A binder for the HicB family antitoxin of Actinomycetes, part of a type II toxin-antitoxin system, faced several kinds of chemistry at one site. The target's strands presented aromatic rings interspersed with polar groups, a helix offered aliphatic side chains beside a glutamate, and the flanking loops carried further carboxylates and a histidine. The problem was to cover the nonpolar surface while compensating the polar groups for the water they would lose.

The target's sequence was: MVVGRPTYTALASRDGRWWLIRVPGLGHNPEDGIYTQARKRADIEPMARELIALCLEVAMDSFDVQVELPGRS

The starting design, a minibinder of 93 residues, was: GSEDTVRLRIQVYRREGDEVSFLDEFVVDIPRGSDREILRKALEILLEKGFIESPEERESLLVQRKESKNGRSAYNLRNESNGLFVNVIYKKN

Every structure and binding outcome described here came from computation, not from experiment.

The starting binder met the target mainly through its strands. Its Gln11, Tyr13, Val20, Phe22 and Phe85 lay against the target's strands, around Tyr35, Thr36 and Gln37, while its Ser68, Ala74 and Ile89 covered target Leu54 on the helix. Binder Arg9 and Arg72 paired with target Glu50, binder Arg15 with target Asp32, and binder Lys66 with target Glu57. A script chose substitutions in the binder, and each variant was compared with the working design, the best found up to that point.

Ser21Arg, in the binder's second strand, left predicted affinity about where it had been. The serine had only grazed target Asp15, and the arginine did no more. A positive charge near a carboxylate did not in itself produce a salt bridge, and the starting sequence remained the working design.

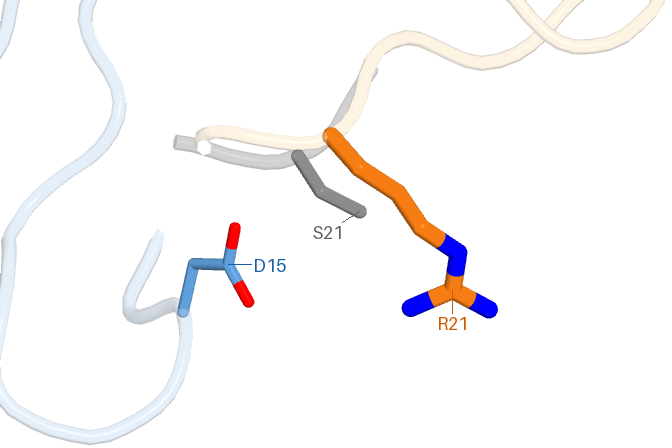
Ser21Arg is shown near target Asp15, with the old side chain in gray, the new one in orange and the target in blue. Dashes in these pictures mark polar contacts in a single prediction; the text follows the consensus of the predictions, so the two can differ.

Tyr13Phe, in the first strand, brought a predicted gain. The tyrosine had rested against target Leu20, Tyr35 and Thr36 and formed a hydrogen bond with target Gln37. Phenylalanine kept the packing and gave up the bond, and binder Gln11 also ceased to lie against Gln37. The hydroxyl may have cost more to remove from water than its hydrogen bond repaid. Phe13 was carried into the working design.

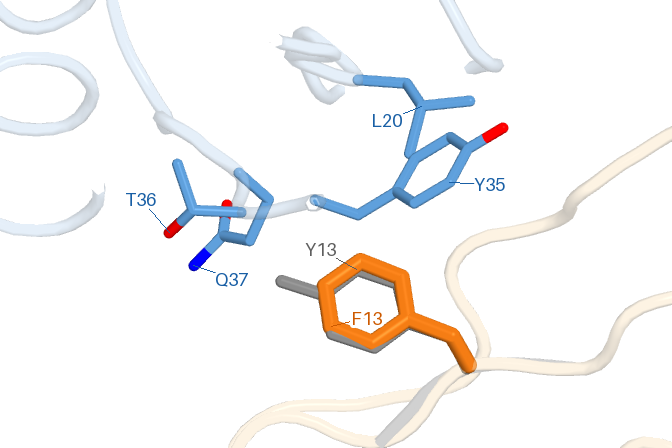
Tyr13Phe is shown among target Leu20, Tyr35, Thr36 and Gln37.

With Lys66Glu, in the third strand, predicted affinity fell steeply. The lysine had lain along target Glu57 and formed a salt bridge with it. The variant could not be placed reliably on the target, so its contacts were unknown, although repulsion between the two glutamates was a reasonable inference. Lys66 stayed.

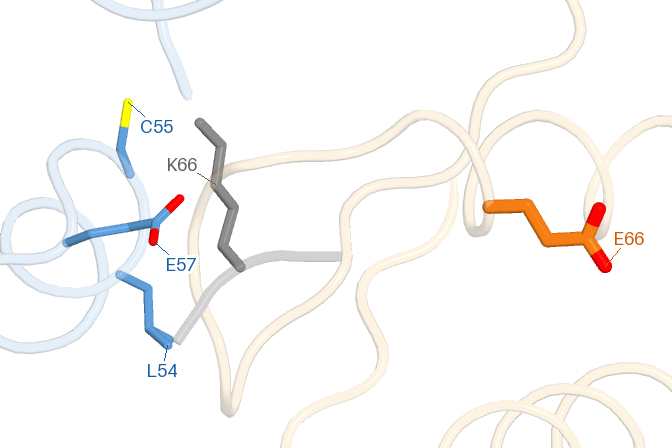
Lys66Glu is shown overlaid on the earlier design's pose, beside target Leu54, Cys55 and Glu57.

Asn70Val, in the loop after the third strand, caused a large predicted loss and was discarded. The asparagine had touched target Ala59 and Met60 and made a hydrogen bond to the backbone of Met60. Valine's branched hydrocarbon side chain could offer no such bond. That may have been the cause, but no dependable model of the complex emerged to confirm it.

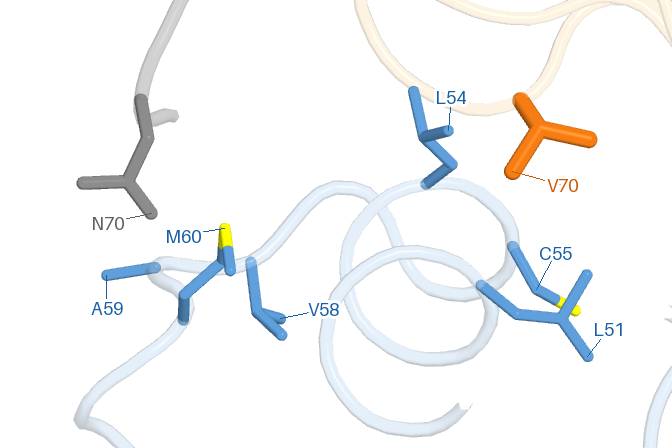
Asn70Val is shown superimposed on the earlier design's pose, with target Val58, Ala59, Met60 and nearby helix residues.

Phe85Val, in the fifth strand, lowered predicted affinity sharply. Both side chains made contact with target Tyr35, so no change of partner explained the result. A small aliphatic group probably covered the tyrosine ring less fully than a broad phenyl ring had. The working design kept Phe85.

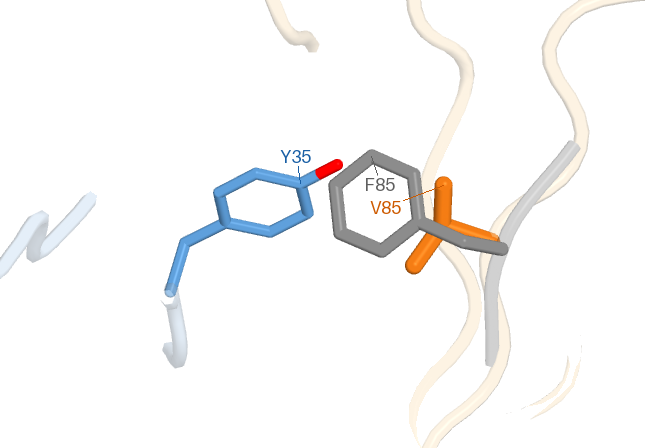
Phe85Val is shown against target Tyr35.

Arg15Glu reversed a charge in the first strand and produced a large predicted loss. The arginine's salt bridge with target Asp32 gave way to a close approach of two negative charges. Binder Arg78 also lost its hydrogen bond and packing with target His28, which suggested that the repulsion disturbed a wider stretch of this target loop. The substitution was not kept.

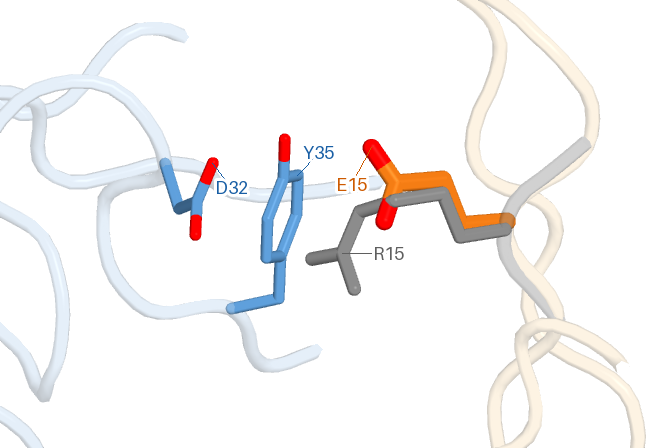
Arg15Glu is shown with target Asp32 and Tyr35.

Phe22Leu, in the second strand, sent predicted affinity far below that of the working design. The phenylalanine had nestled against target Trp18 and Gln37, with a backbone hydrogen bond to target Asp15. The variant's binding geometry was too uncertain to interpret. Since leucine is also hydrophobic, the size or flatness of the ring may have been what mattered, and Phe22 was retained.

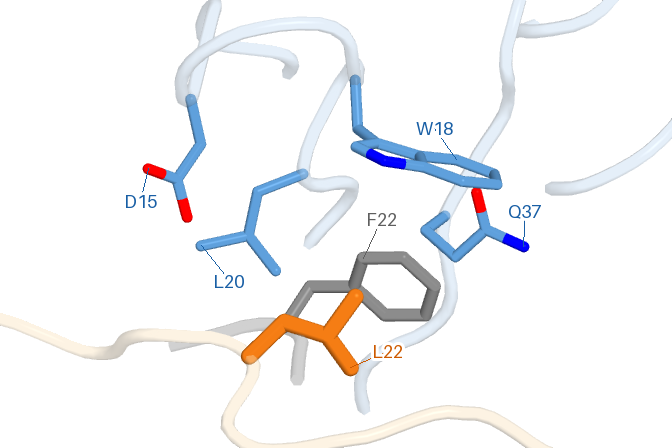
Phe22Leu is shown with target Asp15, Trp18, Leu20 and Gln37.

Lys66Met gave a predicted loss, though a milder one than glutamate had at this position. Methionine traded the salt bridge with target Glu57 for nonpolar contact with target Leu54 and Cys55. Meanwhile, binder Lys69 lost its backbone hydrogen bond with target Val58, and binder Arg72 came away from Leu54. The order of preference, positive over neutral over negative, was consistent with an electrostatic influence from Glu57. Lysine remained in place.

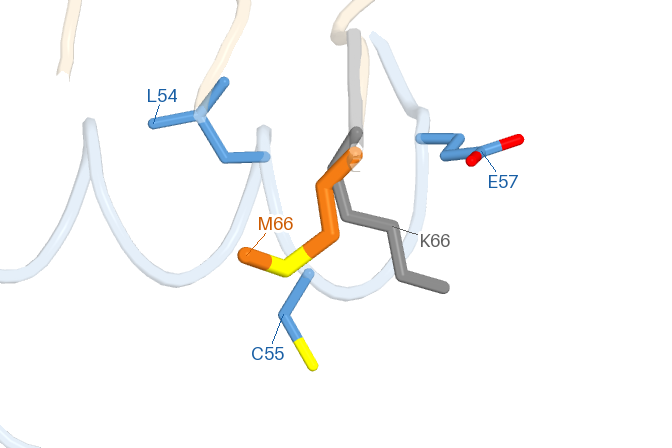
Lys66Met is shown beside target Leu54, Cys55 and Glu57.

With Gln11Glu, in the first strand, predicted affinity rose greatly. The glutamine had formed a hydrogen bond with target Thr36. Glutamate preserved it, added one to target Gln37 and settled against that residue. Elsewhere, binder Arg9 recovered the salt bridge with target Glu50 seen in the starting design, and binder Lys66 reached target Leu54, while binder Phe22 lost its backbone bond to target Asp15. A carboxylate has nearly the shape of an amide but accepts hydrogen bonds more strongly, which probably suited the donors on this strand. Glu11 joined Phe13 in the working design.

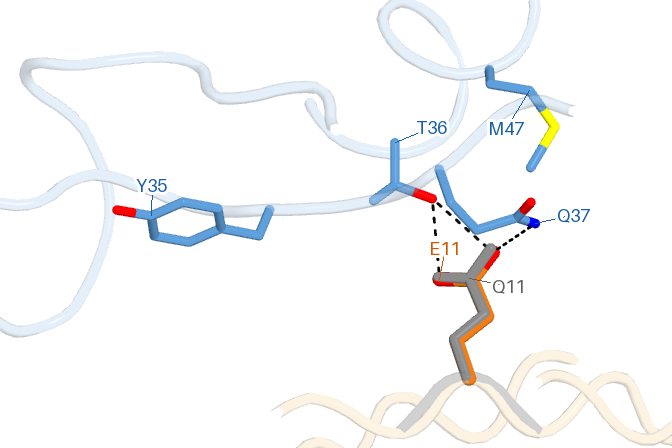
Gln11Glu is shown with target Tyr35, Thr36, Gln37 and Met47.

Ser21Arg, tried again on this new background, made no appreciable difference to predicted affinity. Where serine had brushed target Asp15, arginine found no lasting partner. The position appeared to contribute little to recognition, and the serine stayed.

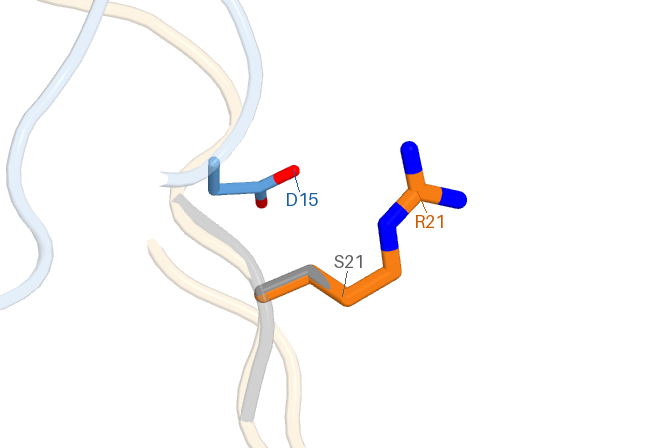
Ser21Arg is shown near target Asp15.

Phe85Arg resulted in a predicted loss. The arginine still lay against target Tyr35 and even added a salt bridge with target Asp32. However, binder Arg15 now pressed on Asp32 and came close to the like charge of target Arg22. Binder Glu25 lost its hydrogen bond to target Gln37, and binder Lys66 and Ser68 slipped off target Leu54 and Ala53, respectively. The new ion pair apparently did not repay these shifts and the removal of the phenyl ring, and the variant was set aside.

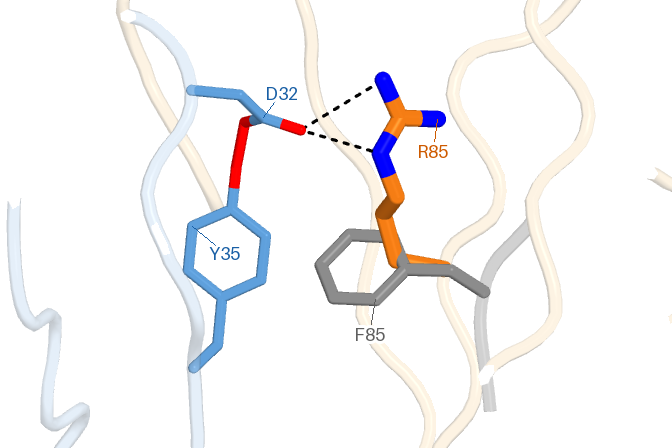
Phe85Arg is shown with target Asp32 and Tyr35.

Leu62Glu, in the third strand, was essentially neutral for predicted affinity. Neither side chain engaged the target consistently. Binder Lys66 acquired a hydrogen bond to the backbone of target Cys55, with no evident benefit, and the working design was unchanged.

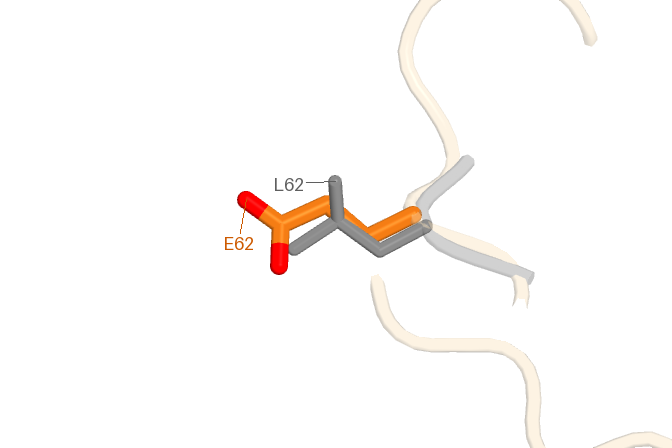
Leu62Glu is shown with no target residue close enough to be drawn.

Glu11Arg led to a large predicted loss and was rejected. The arginine abandoned the hydrogen bonds to target Thr36 and Gln37 and paired instead with target Glu50, which lost its salt bridge to binder Arg9. Contact between binder Lys66 and target Leu54 also lapsed, as did the hydrogen bond from binder Arg78 to target His28. The new charge seemed merely to take over a neighbor's partner while leaving its own polar site unsatisfied.

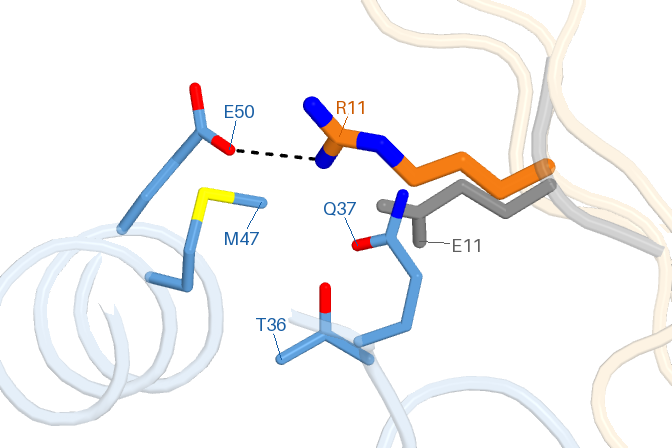
Glu11Arg is shown with target Thr36, Gln37, Met47 and Glu50.

After Val20Phe, in the second strand, predicted affinity dropped a long way. Valine and phenylalanine both touched target Tyr35, and the contacts offered no clear explanation. One possibility was crowding, since binder Phe13 and Phe85 already leaned on the same tyrosine. Val20 was kept.

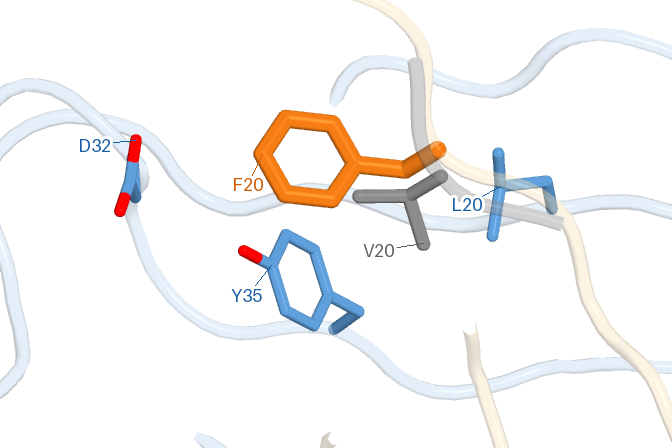
Val20Phe is shown with target Leu20, Asp32 and Tyr35.

Phe85His carried a heavy predicted loss. Histidine maintained contact with target Tyr35, while binder Arg15 moved against target Asp32 and binder Lys66 left target Leu54. Valine, arginine and histidine had thus each reached the tyrosine without matching phenylalanine, which stayed. The likeliest reading was that this position needed a side chain both large and nonpolar.

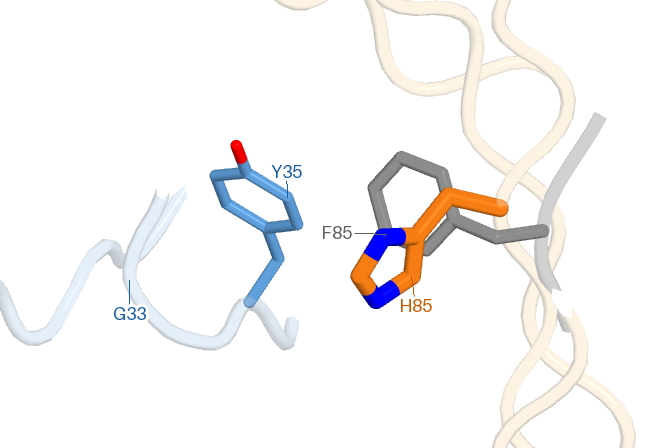
Phe85His is shown beside target Gly33 and Tyr35.

Arg15Glu, repeated with Glu11 present, again gave a large predicted loss. The salt bridge with target Asp32 disappeared, and this time the glutamate lay near target Glu31. Binder Arg78 once more lost its hold on target His28. With adjacent carboxylates, this target loop appeared to be a poor neighbor for an acidic side chain in either background, and Arg15 remained.

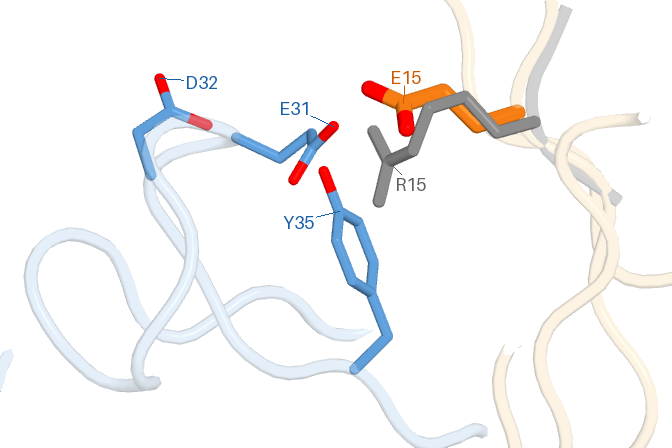
Arg15Glu is shown with target Glu31, Asp32 and Tyr35.

Arg78Gln, in the fourth strand, made predicted affinity fall. The arginine had lain against target His28 and formed a hydrogen bond with it, whereas glutamine made no persistent contact. Binder Lys66 also parted from target Leu54. Although capable of hydrogen bonding, glutamine was probably too short to span the gap, and it was not adopted.

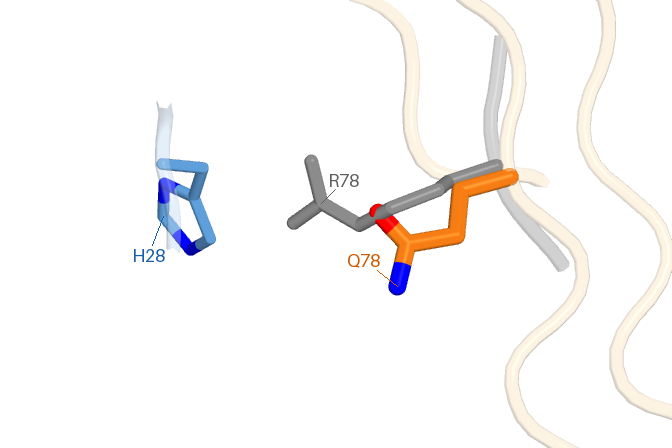
Arg78Gln is shown near target His28.

Glu11Val produced a steep fall in predicted affinity. Valine only skimmed target Gln37 and replaced neither of the hydrogen bonds to Thr36 and Gln37. Binder Lys66 lost contact with target Leu54, and closer packing of binder Arg15 against target Asp32 evidently did not compensate. Together with glutamine and arginine, valine pointed to a need for a strong hydrogen bond acceptor here, and Glu11 stayed.

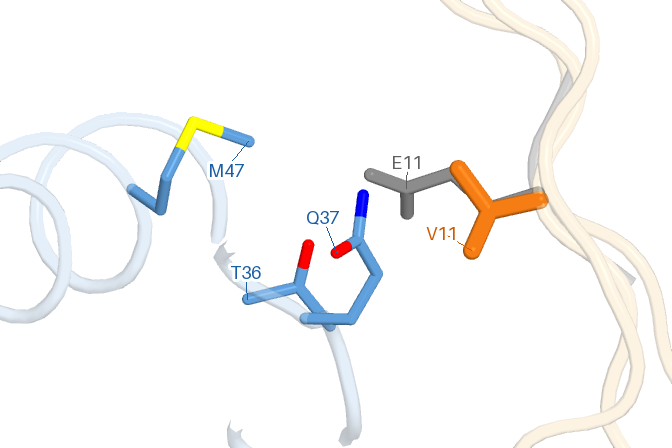
Glu11Val is shown with target Thr36, Gln37 and Met47.

The best design overall carried Tyr13Phe and Gln11Glu. Its predicted affinity was far above that of the starting design, and its interface was modelled with confidence.

Its sequence was: GSEDTVRLRIEVFRREGDEVSFLDEFVVDIPRGSDREILRKALEILLEKGFIESPEERESLLVQRKESKNGRSAYNLRNESNGLFVNVIYKKN

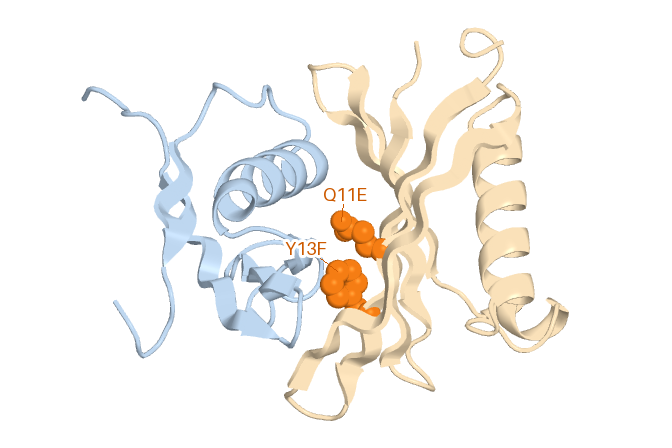
The whole final complex is shown with the target in pale blue, the binder in pale orange and the side chains from Gln11Glu and Tyr13Phe as orange spheres.

Against the target's strands, the predictions favored a carboxylate set beside closely fitted nonpolar groups. Binder position 11 did best with glutamate, bonded to target Thr36 and Gln37. Target Tyr35 was best covered by phenylalanines at binder positions 13 and 85 and a compact valine at 20, and target Trp18 by phenylalanine at binder position 22.

Toward the target's loops, they favored long basic side chains: binder Arg15 at target Asp32, Arg78 at target His28 and Lys66 at target Glu57, although that lysine showed packing without a salt bridge in the final model. Binder Asn70 supplied a polar link to the backbone of target Met60. On the helix, binder Arg9 and Arg72 paired with target Glu50, and binder Ser68, Ala74 and Ile89 covered target Leu54, but these positions were never varied.

The predictions argued against acidic residues at binder positions 15 and 66, a basic or nonpolar residue at 11, valine at 70, extra bulk at 20, a shorter side chain at 78, and replacing the phenyl rings at 22 and 85. Charges added at the peripheral positions 21 and 62 brought no predicted benefit, and new salt bridges at 11 and 85 came with a net predicted loss as established contacts gave way.